# Minibinder substitutions against an AbiEi family antitoxin domain

The site on this target, a type IV toxin-antitoxin system AbiEi family antitoxin domain-containing protein from Bacteroidales, posed a mixed chemical problem. A binder had to cover nonpolar helix surfaces and an adjoining loop while accommodating the charged side chains among them. All structures and outcomes described here were computed from models of the interface, and none was measured.

Target sequence: MVIRDKVKQEIDRMPEGVVVSASDFDIPRQYRATLIKALNQFEYAGIIKRISKGRYYKPRTSRFGELLPPEKEIVRDFLEKDGNTIGYITGTRAFASLALTTQISSVIMVGTNISRRPLSRGQYRITFLLQPNRIMKDDIPLLVILDALRLIKEIPGSTTDDAIAQMTVWIKGLSETDRKRLLELCRAYKPYVRAQLGAILEYLDFPVEDLLETLNPVSRYKLGISSTILPTTKNWNIV

Starting binder, 77 residues: MEEEVKKVEEEFEEFIKKSFLKNFDKFEPIIEARELFQQELDLLKKLADKMSKEEFEKDLKELLKEQIEKLEEALKK

A model of the two together, with the target as the first chain:
Amino acid sequence: MVIRDKVKQEIDRMPEGVVVSASDFDIPRQYRATLIKALNQFEYAGIIKRISKGRYYKPRTSRFGELLPPEKEIVRDFLEKDGNTIGYITGTRAFASLALTTQISSVIMVGTNISRRPLSRGQYRITFLLQPNRIMKDDIPLLVILDALRLIKEIPGSTTDDAIAQMTVWIKGLSETDRKRLLELCRAYKPYVRAQLGAILEYLDFPVEDLLETLNPVSRYKLGISSTILPTTKNWNIV
Amino acid sequence: MEEEVKKVEEEFEEFIKKSFLKNFDKFEPIIEARELFQQELDLLKKLADKMSKEEFEKDLKELLKEQIEKLEEALKK
Repeated sequence: MVIRDKVKQEIDRMPEGVVVSASDFDIPRQYRATLIKALNQFEYAGIIKRISKGRYYKPRTSRFGELLPPEKEIVRDFLEKDGNTIGYITGTRAFASLALTTQISSVIMVGTNISRRPLSRGQYRITFLLQPNRIMKDDIPLLVILDALRLIKEIPGSTTDDAIAQMTVWIKGLSETDRKRLLELCRAYKPYVRAQLGAILEYLDFPVEDLLETLNPVSRYKLGISSTILPTTKNWNIV
Repeated sequence: MEEEVKKVEEEFEEFIKKSFLKNFDKFEPIIEARELFQQELDLLKKLADKMSKEEFEKDLKELLKEQIEKLEEALKK
């Protein structure tokens, strides 16, 4: 068996833009050193490119040049395990898709059910946001909405008022099923997140009594949301 | 050139917002489209010194059109 030829065959079958590590190759562990040497030779030859130590991809090419892998490929091992969803992308990159910011972050934030320390993979810094709800694939858009409220004062390039106004647009557009699911999911979040959601839902004329009952009536949430853009803030102790 | 880039960025962002309002359950394709658009735009900007203003603006408008069409196709699935 020629290890280099088998490695080349596996590379040839790789989709462009997919990120792989040495463990993704069907090469016995006893040949690990030979595998690494082959990967280095193919990287030198330009057949694959390196993201970080031990992580490679086949470049995608546009008519303007070579493309980097999708960010989900950089963190794929934190998003899926054995076909099951175990994480999701959140933070500034996800918030940009909600039109909450125009800024591009070099940091990839991953929502997880397990506390994890930040790490780096080449040029990418990866941080983790502990999600109190069990992560289900169909919930992810709703979890990102709640994460935006959780991080409302940390959204770069956006005022809190502008971010809340945009969040109100997204929440208004939810189906009744999605709105009810959002209310279920928010119960695991801290009170200041529930207060923001309650103020928004009340402004939109949705029932909020069950959510209001989850909050301490004497708490105050110093969020700096203008009563001009959200008149219901006083009813939810937002200051 | 920078004024035209800003106009295209704004038009793409408006399309992203409109697409998400219609396709809330398809969050992942929308994130991916935004990533791809930004990468291709950055590459095109690096080529700006090697092309005329007219060539750059043509490629910029074509990029916008291509990315909108690509996202529309992805959202059909």

In the starting model, binder helix 1 lay against target L98 and W170, and the following loop placed F24 near target P141. Helix 2 ran from target S97 to target F64, where helix 3 joined it. Every substitution was in the binder, and each variant was compared with the template, the best design up to that point.

## 1. E35N and E40H

With E35N and E40H in helix 2, the variant ranked lower than the template. N35 removed a like-charge pairing with target E71 but gave up a hydrogen bond to its backbone. H40 kept target S62 and reached target L67. Binder E32 also switched its salt bridge from target K72 to R60, so the cause was unclear.

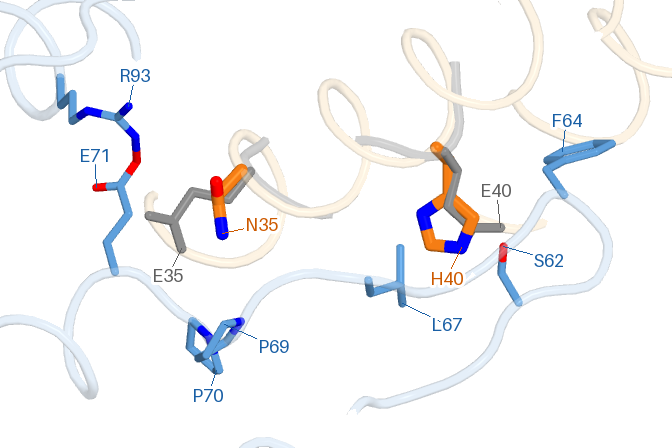
E35N and E40H near target S62, L67 and E71, with old side chains in gray, new ones in orange and target residues in blue. Throughout, dashed lines are the polar contacts of just the one model drawn; the text follows the consensus of the predictions, so the two can differ.

## 2. F24L and E35D

F24L and E35D left predicted affinity essentially unchanged. In the loop, F24 had rested on target P141, L142, I145 and L174, whereas the smaller leucine only grazed that patch. D35 lost the backbone hydrogen bond to target E71 but formed a salt bridge with target R93, which may have compensated.

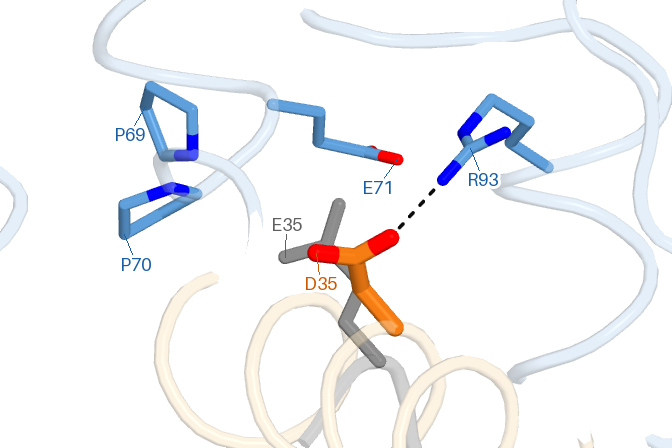
E35D beside target P70, E71 and R93.

## 3. E32K and E35D

The pair E32K and E35D underperformed in silico. D35 again paired with target R93, but K32 made no lasting contact where glutamate had bridged to target K72. Since variant 2 had tolerated D35, the likelier cost was placing a positive charge near the target's lysine.

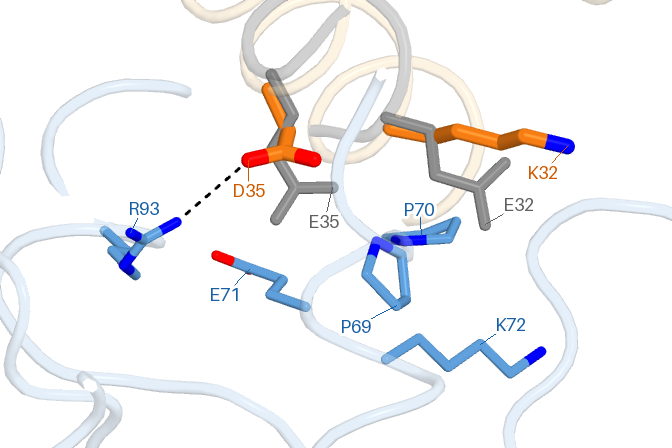
E32K and E35D with target E71, K72 and R93.

## 4. K17Q, F24Y, E40N and L43R

Predicted affinity decreased with K17Q, F24Y, E40N and L43R. In helix 1, Q17 lost lysine's hydrogen bond to target Q166. Y24 hydrogen-bonded to target S175 and D178 but left P141, L142 and I145. N40 bonded to target S62, and R43 to the backbone of target E66. The new polar contacts perhaps failed to repay the lost packing and the cost of shedding water.

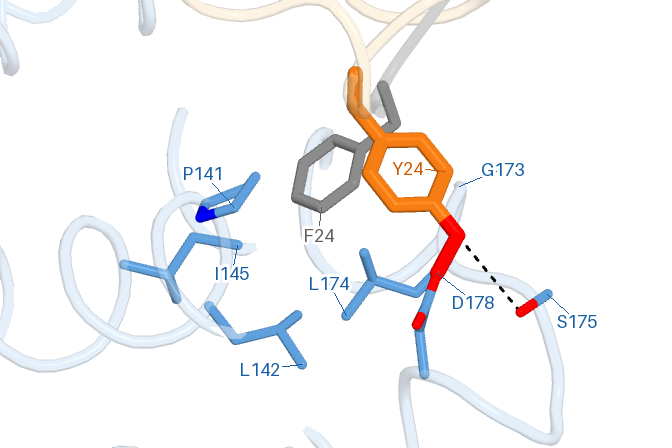
F24Y among target P141, L174, S175 and D178.

## 5. I31L and E35N

I31L with E35N ranked level with the template. I31 had only brushed target S97, while leucine reached the nonpolar target I89. N35 lost its hold on target E71. Either these effects cancelled or neither mattered much.

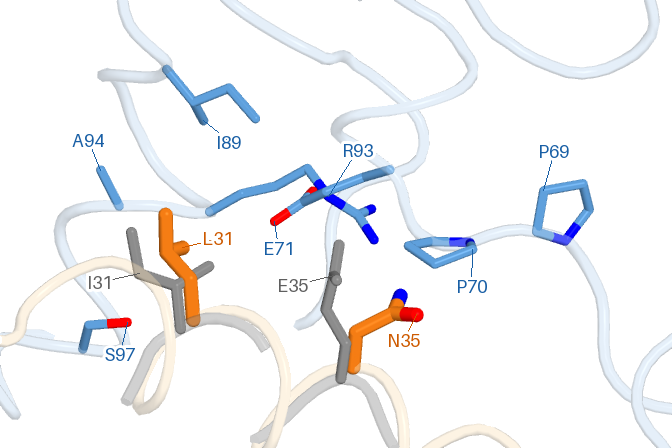
I31L and E35N near target E71, I89 and S97.

## 6. S19I and E40K

S19I and E40K made no appreciable difference in silico. Position 19 in helix 1 had no stable target contact with either side chain. K40 leaned on target L67 instead of S62, and the tolerated charge reversal suggested that the acid was dispensable here.

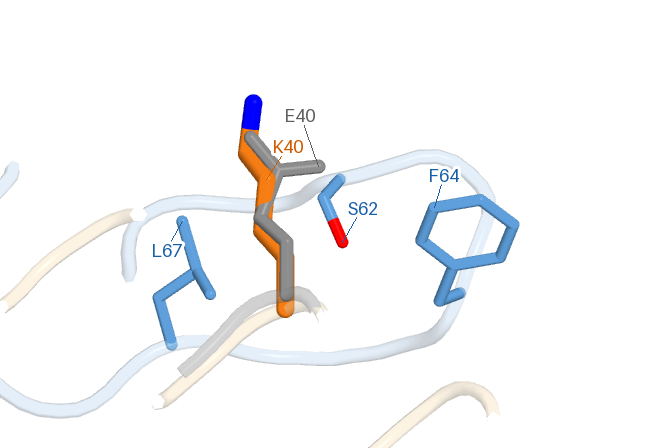
E40K with target S62, F64 and L67.

## 7. E13R and L44V

Predicted affinity held steady with E13R and L44V. E13 in helix 1 had skimmed target A96, while arginine lay against target A99 without finding a charged partner. In helix 2, valine preserved leucine's contact with target F64, so a smaller aliphatic group apparently sufficed.

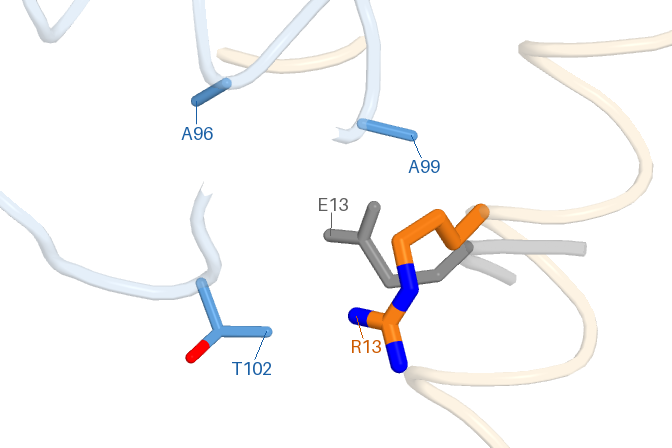
E13R near target A96, A99 and T102.

## 8. E32D and Q38R

The variant carrying E32D and Q38R neither rose nor fell in rank. The shorter D32 stopped packing against target K72 but retained the salt bridge, suggesting that charge mattered more than length. R38 rested on target I104, as glutamine had.

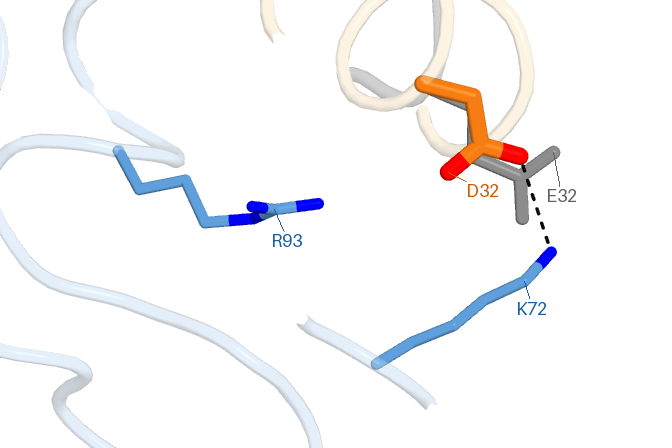
E32D beside target K72 and R93.

## 9. I30F and R34Y

I30F and R34Y together outperformed the template in silico and were carried forward. Both sat in helix 2. I30 had grazed target S97, and F30 lightly touched L98 as well. Y34 extended arginine's contact with target A96 to S97. Binder E13, I16 and K17 also settled onto target L98 or A99, although K17 lost its hydrogen bond to target Q166. Aromatic rings plausibly covered this uncharged surface better, but neither substitution was tested alone.

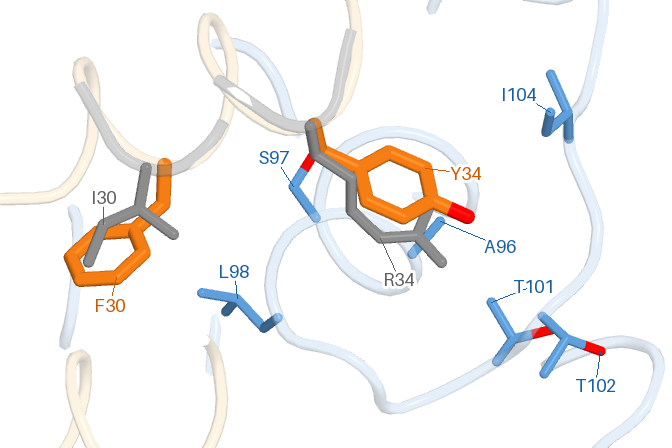
I30F and R34Y over target A96, S97 and L98.

## 10. I31H, L36M, E40L and L47Y

The combination of I31H, L36M, E40L and L47Y ranked lower. In the new template I31 lay against target I89, A94 and S97, whereas histidine kept only S97 of these and hydrogen-bonded to it and to target E71. M36 and Y47 retained target L67 and F64, respectively, while L40 loosened from target S62. Trading nonpolar contact for polar bonds may have hurt, though the blame could not be assigned.

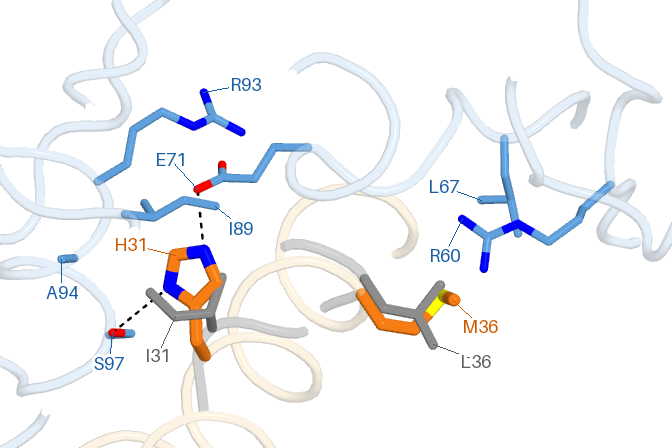
I31H and L36M with target L67, E71, I89 and S97.

## 11. F24W and L44Y

F24W and L44Y sharply decreased predicted affinity. W24 reached target W170 but left P141, and Y44 stayed on target F64. Binder I16, F27 and I31 lost contact with target L98, I140 and S97, respectively. Smaller residues had been tolerated at both positions, so added bulk may have disturbed the fit.

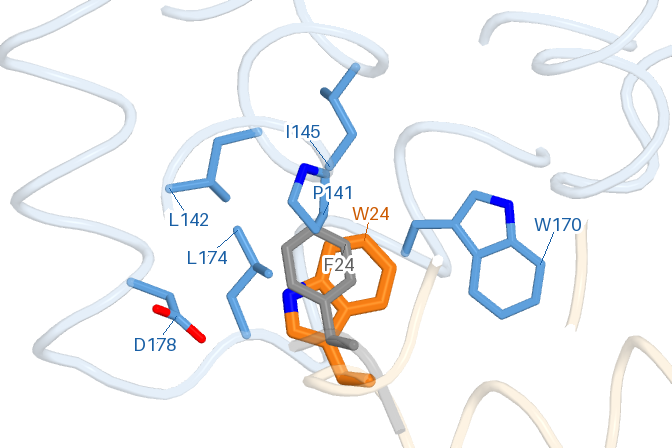
F24W among target P141, I145, W170 and L174.

## 12. E13A, L21P, D25P and E62D

Predicted affinity increased with E13A, L21P, D25P and E62D, and this variant became the template. P21 kept leucine's contact with target W170. In the loop, P25 packed against target P141, which aspartate had only brushed. A13 eased away from target A99, and D62 in helix 3 lost the salt bridge to target R63. Binder I16 gained target A99, and F30 settled onto target L98. The prolines may have stiffened the turn and improved nonpolar fit, but their share was not isolated.

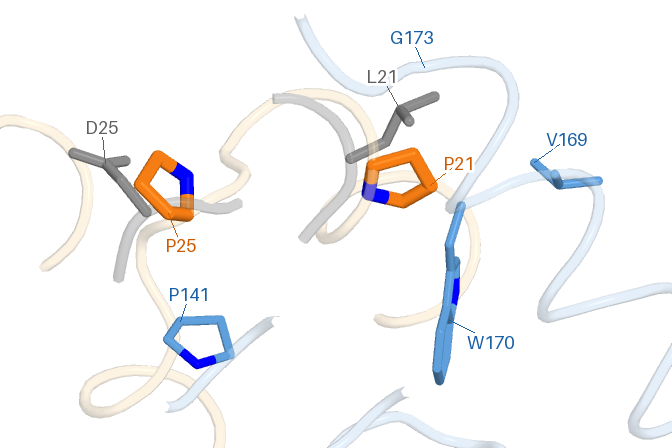
L21P and D25P near target P141, V169 and W170.

## 13. F20L, P21K, E40I and K61Q

F20L, P21K, E40I and K61Q ranked far lower. F20 in helix 1 had spanned target L98 and W170, but L20 lost L98 and, like K21, merely grazed W170. I40 lost target S62, and position 61 stayed off the interface. The binder shifted, and its I16 left target L98 and A99, possibly because helix 1 had lost an aromatic anchor.

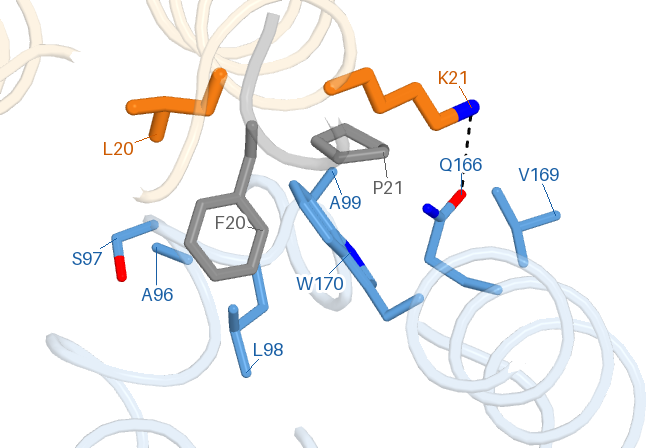
F20L and P21K with target L98, A99 and W170.

## 14. F20P and E40I

F20P with E40I also underperformed by a wide margin in silico. P20 touched target V169 and W170 but not L98, and I40 moved from target S62 to F64. Binder P21 lost target W170, and F30 lost target L98. Removal of the F20 ring was the more persuasive explanation, although both F20 variants also carried E40I.

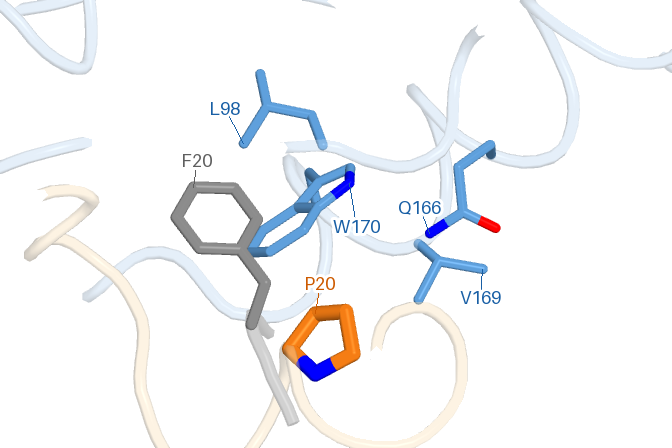
F20P near target L98, V169 and W170.

## 15. Y34L and L63F

Y34L and L63F lowered predicted affinity. L34 still touched target A96 and S97, and F63 in helix 3 still met target F64, so the direct contacts explained little. Farther away, binder I16 lost target L98 and A99, hinting at a change in how the helices sat.

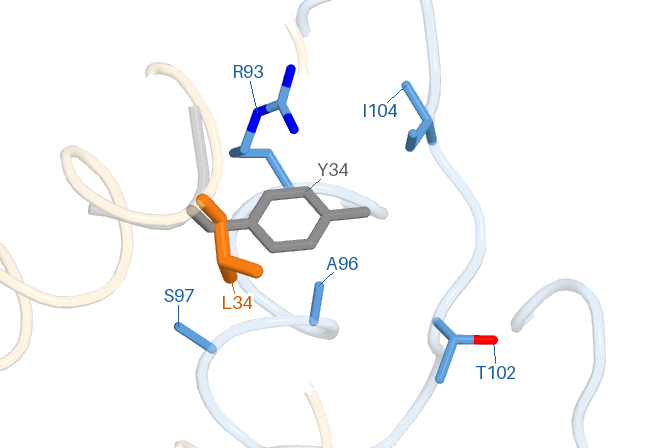
Y34L beside target A96, S97 and I104.

## 16. A13G and E32D

The ranking barely moved with A13G and E32D. Glycine, like alanine, only skimmed target A99. D32 again maintained the salt bridge to target K72, consistent with either acid serving there.

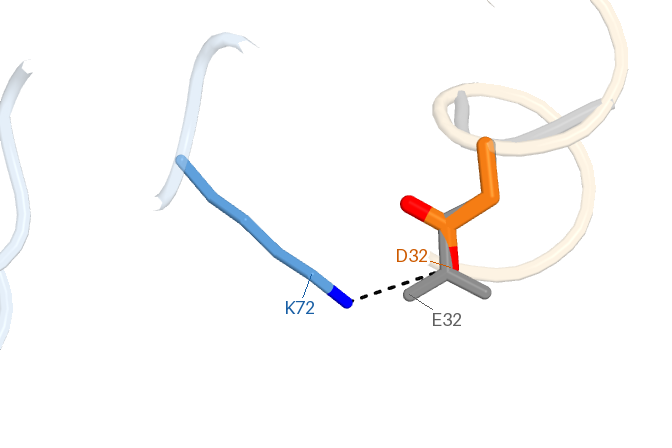
E32D with target K72.

## 17. F24M and I31V

F24M and I31V performed on a par with the template in silico. M24 retained only target L174 from phenylalanine's broad patch, and V31 kept target S97 but lost A94. The thinner contacts did not explain the unchanged result, though it echoed the tolerance of leucine at position 24.

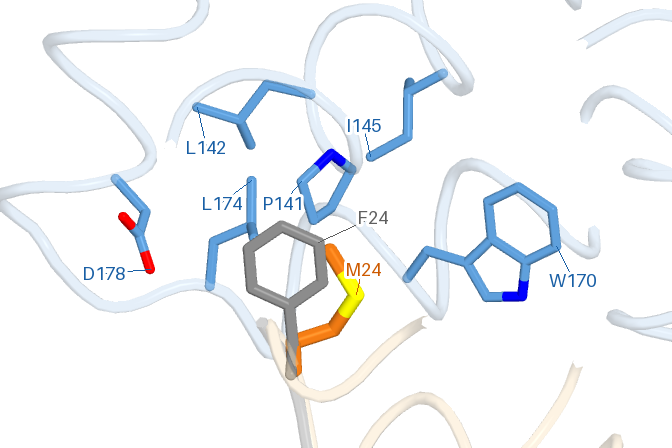
F24M among target P141, I145 and L174.

## What the predictions favored

The best design was variant 12, which carried E13A, L21P, D25P, I30F, R34Y and E62D. It ranked higher than the starting binder, and its interface was predicted with confidence.

Final sequence: MEEEVKKVEEEFAEFIKKSFPKNFPKFEPFIEAYELFQQELDLLKKLADKMSKEEFEKDLKDLLKEQIEKLEEALKK

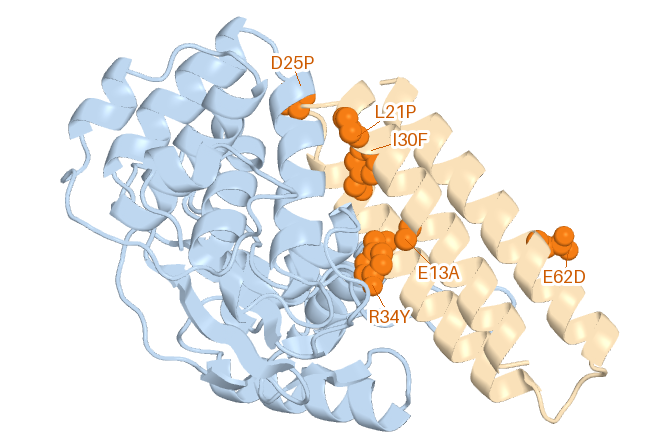
The final complex, with the target in pale blue, the binder in pale orange and side chains that differ from the start as orange spheres.

The predictions favored nonpolar coverage of the target's helices. Binder F20 spanned target L98 and W170, F27 lay on target L98, I140, P141 and V144, and the F30 and Y34 pair covered target A96 to L98. Prolines at 21 and 25 suited the turn. Position 24 accepted phenylalanine, leucine or methionine, and position 31 accepted aliphatic residues.

Along the target's loop, binder L43, L44, L47 and L63 surrounded target F64. Binder D59 and E66 paired with target R63, though neither was varied. Target K72 was best met by an acid of either length at position 32.

The models argued against removing the F20 ring, placing lysine at 32, or putting tyrosine or tryptophan at 24, and extra hydrogen bonds did not rescue variants that lost nonpolar packing. Each of these cautions came from substitutions made in combination, so they remained inferences.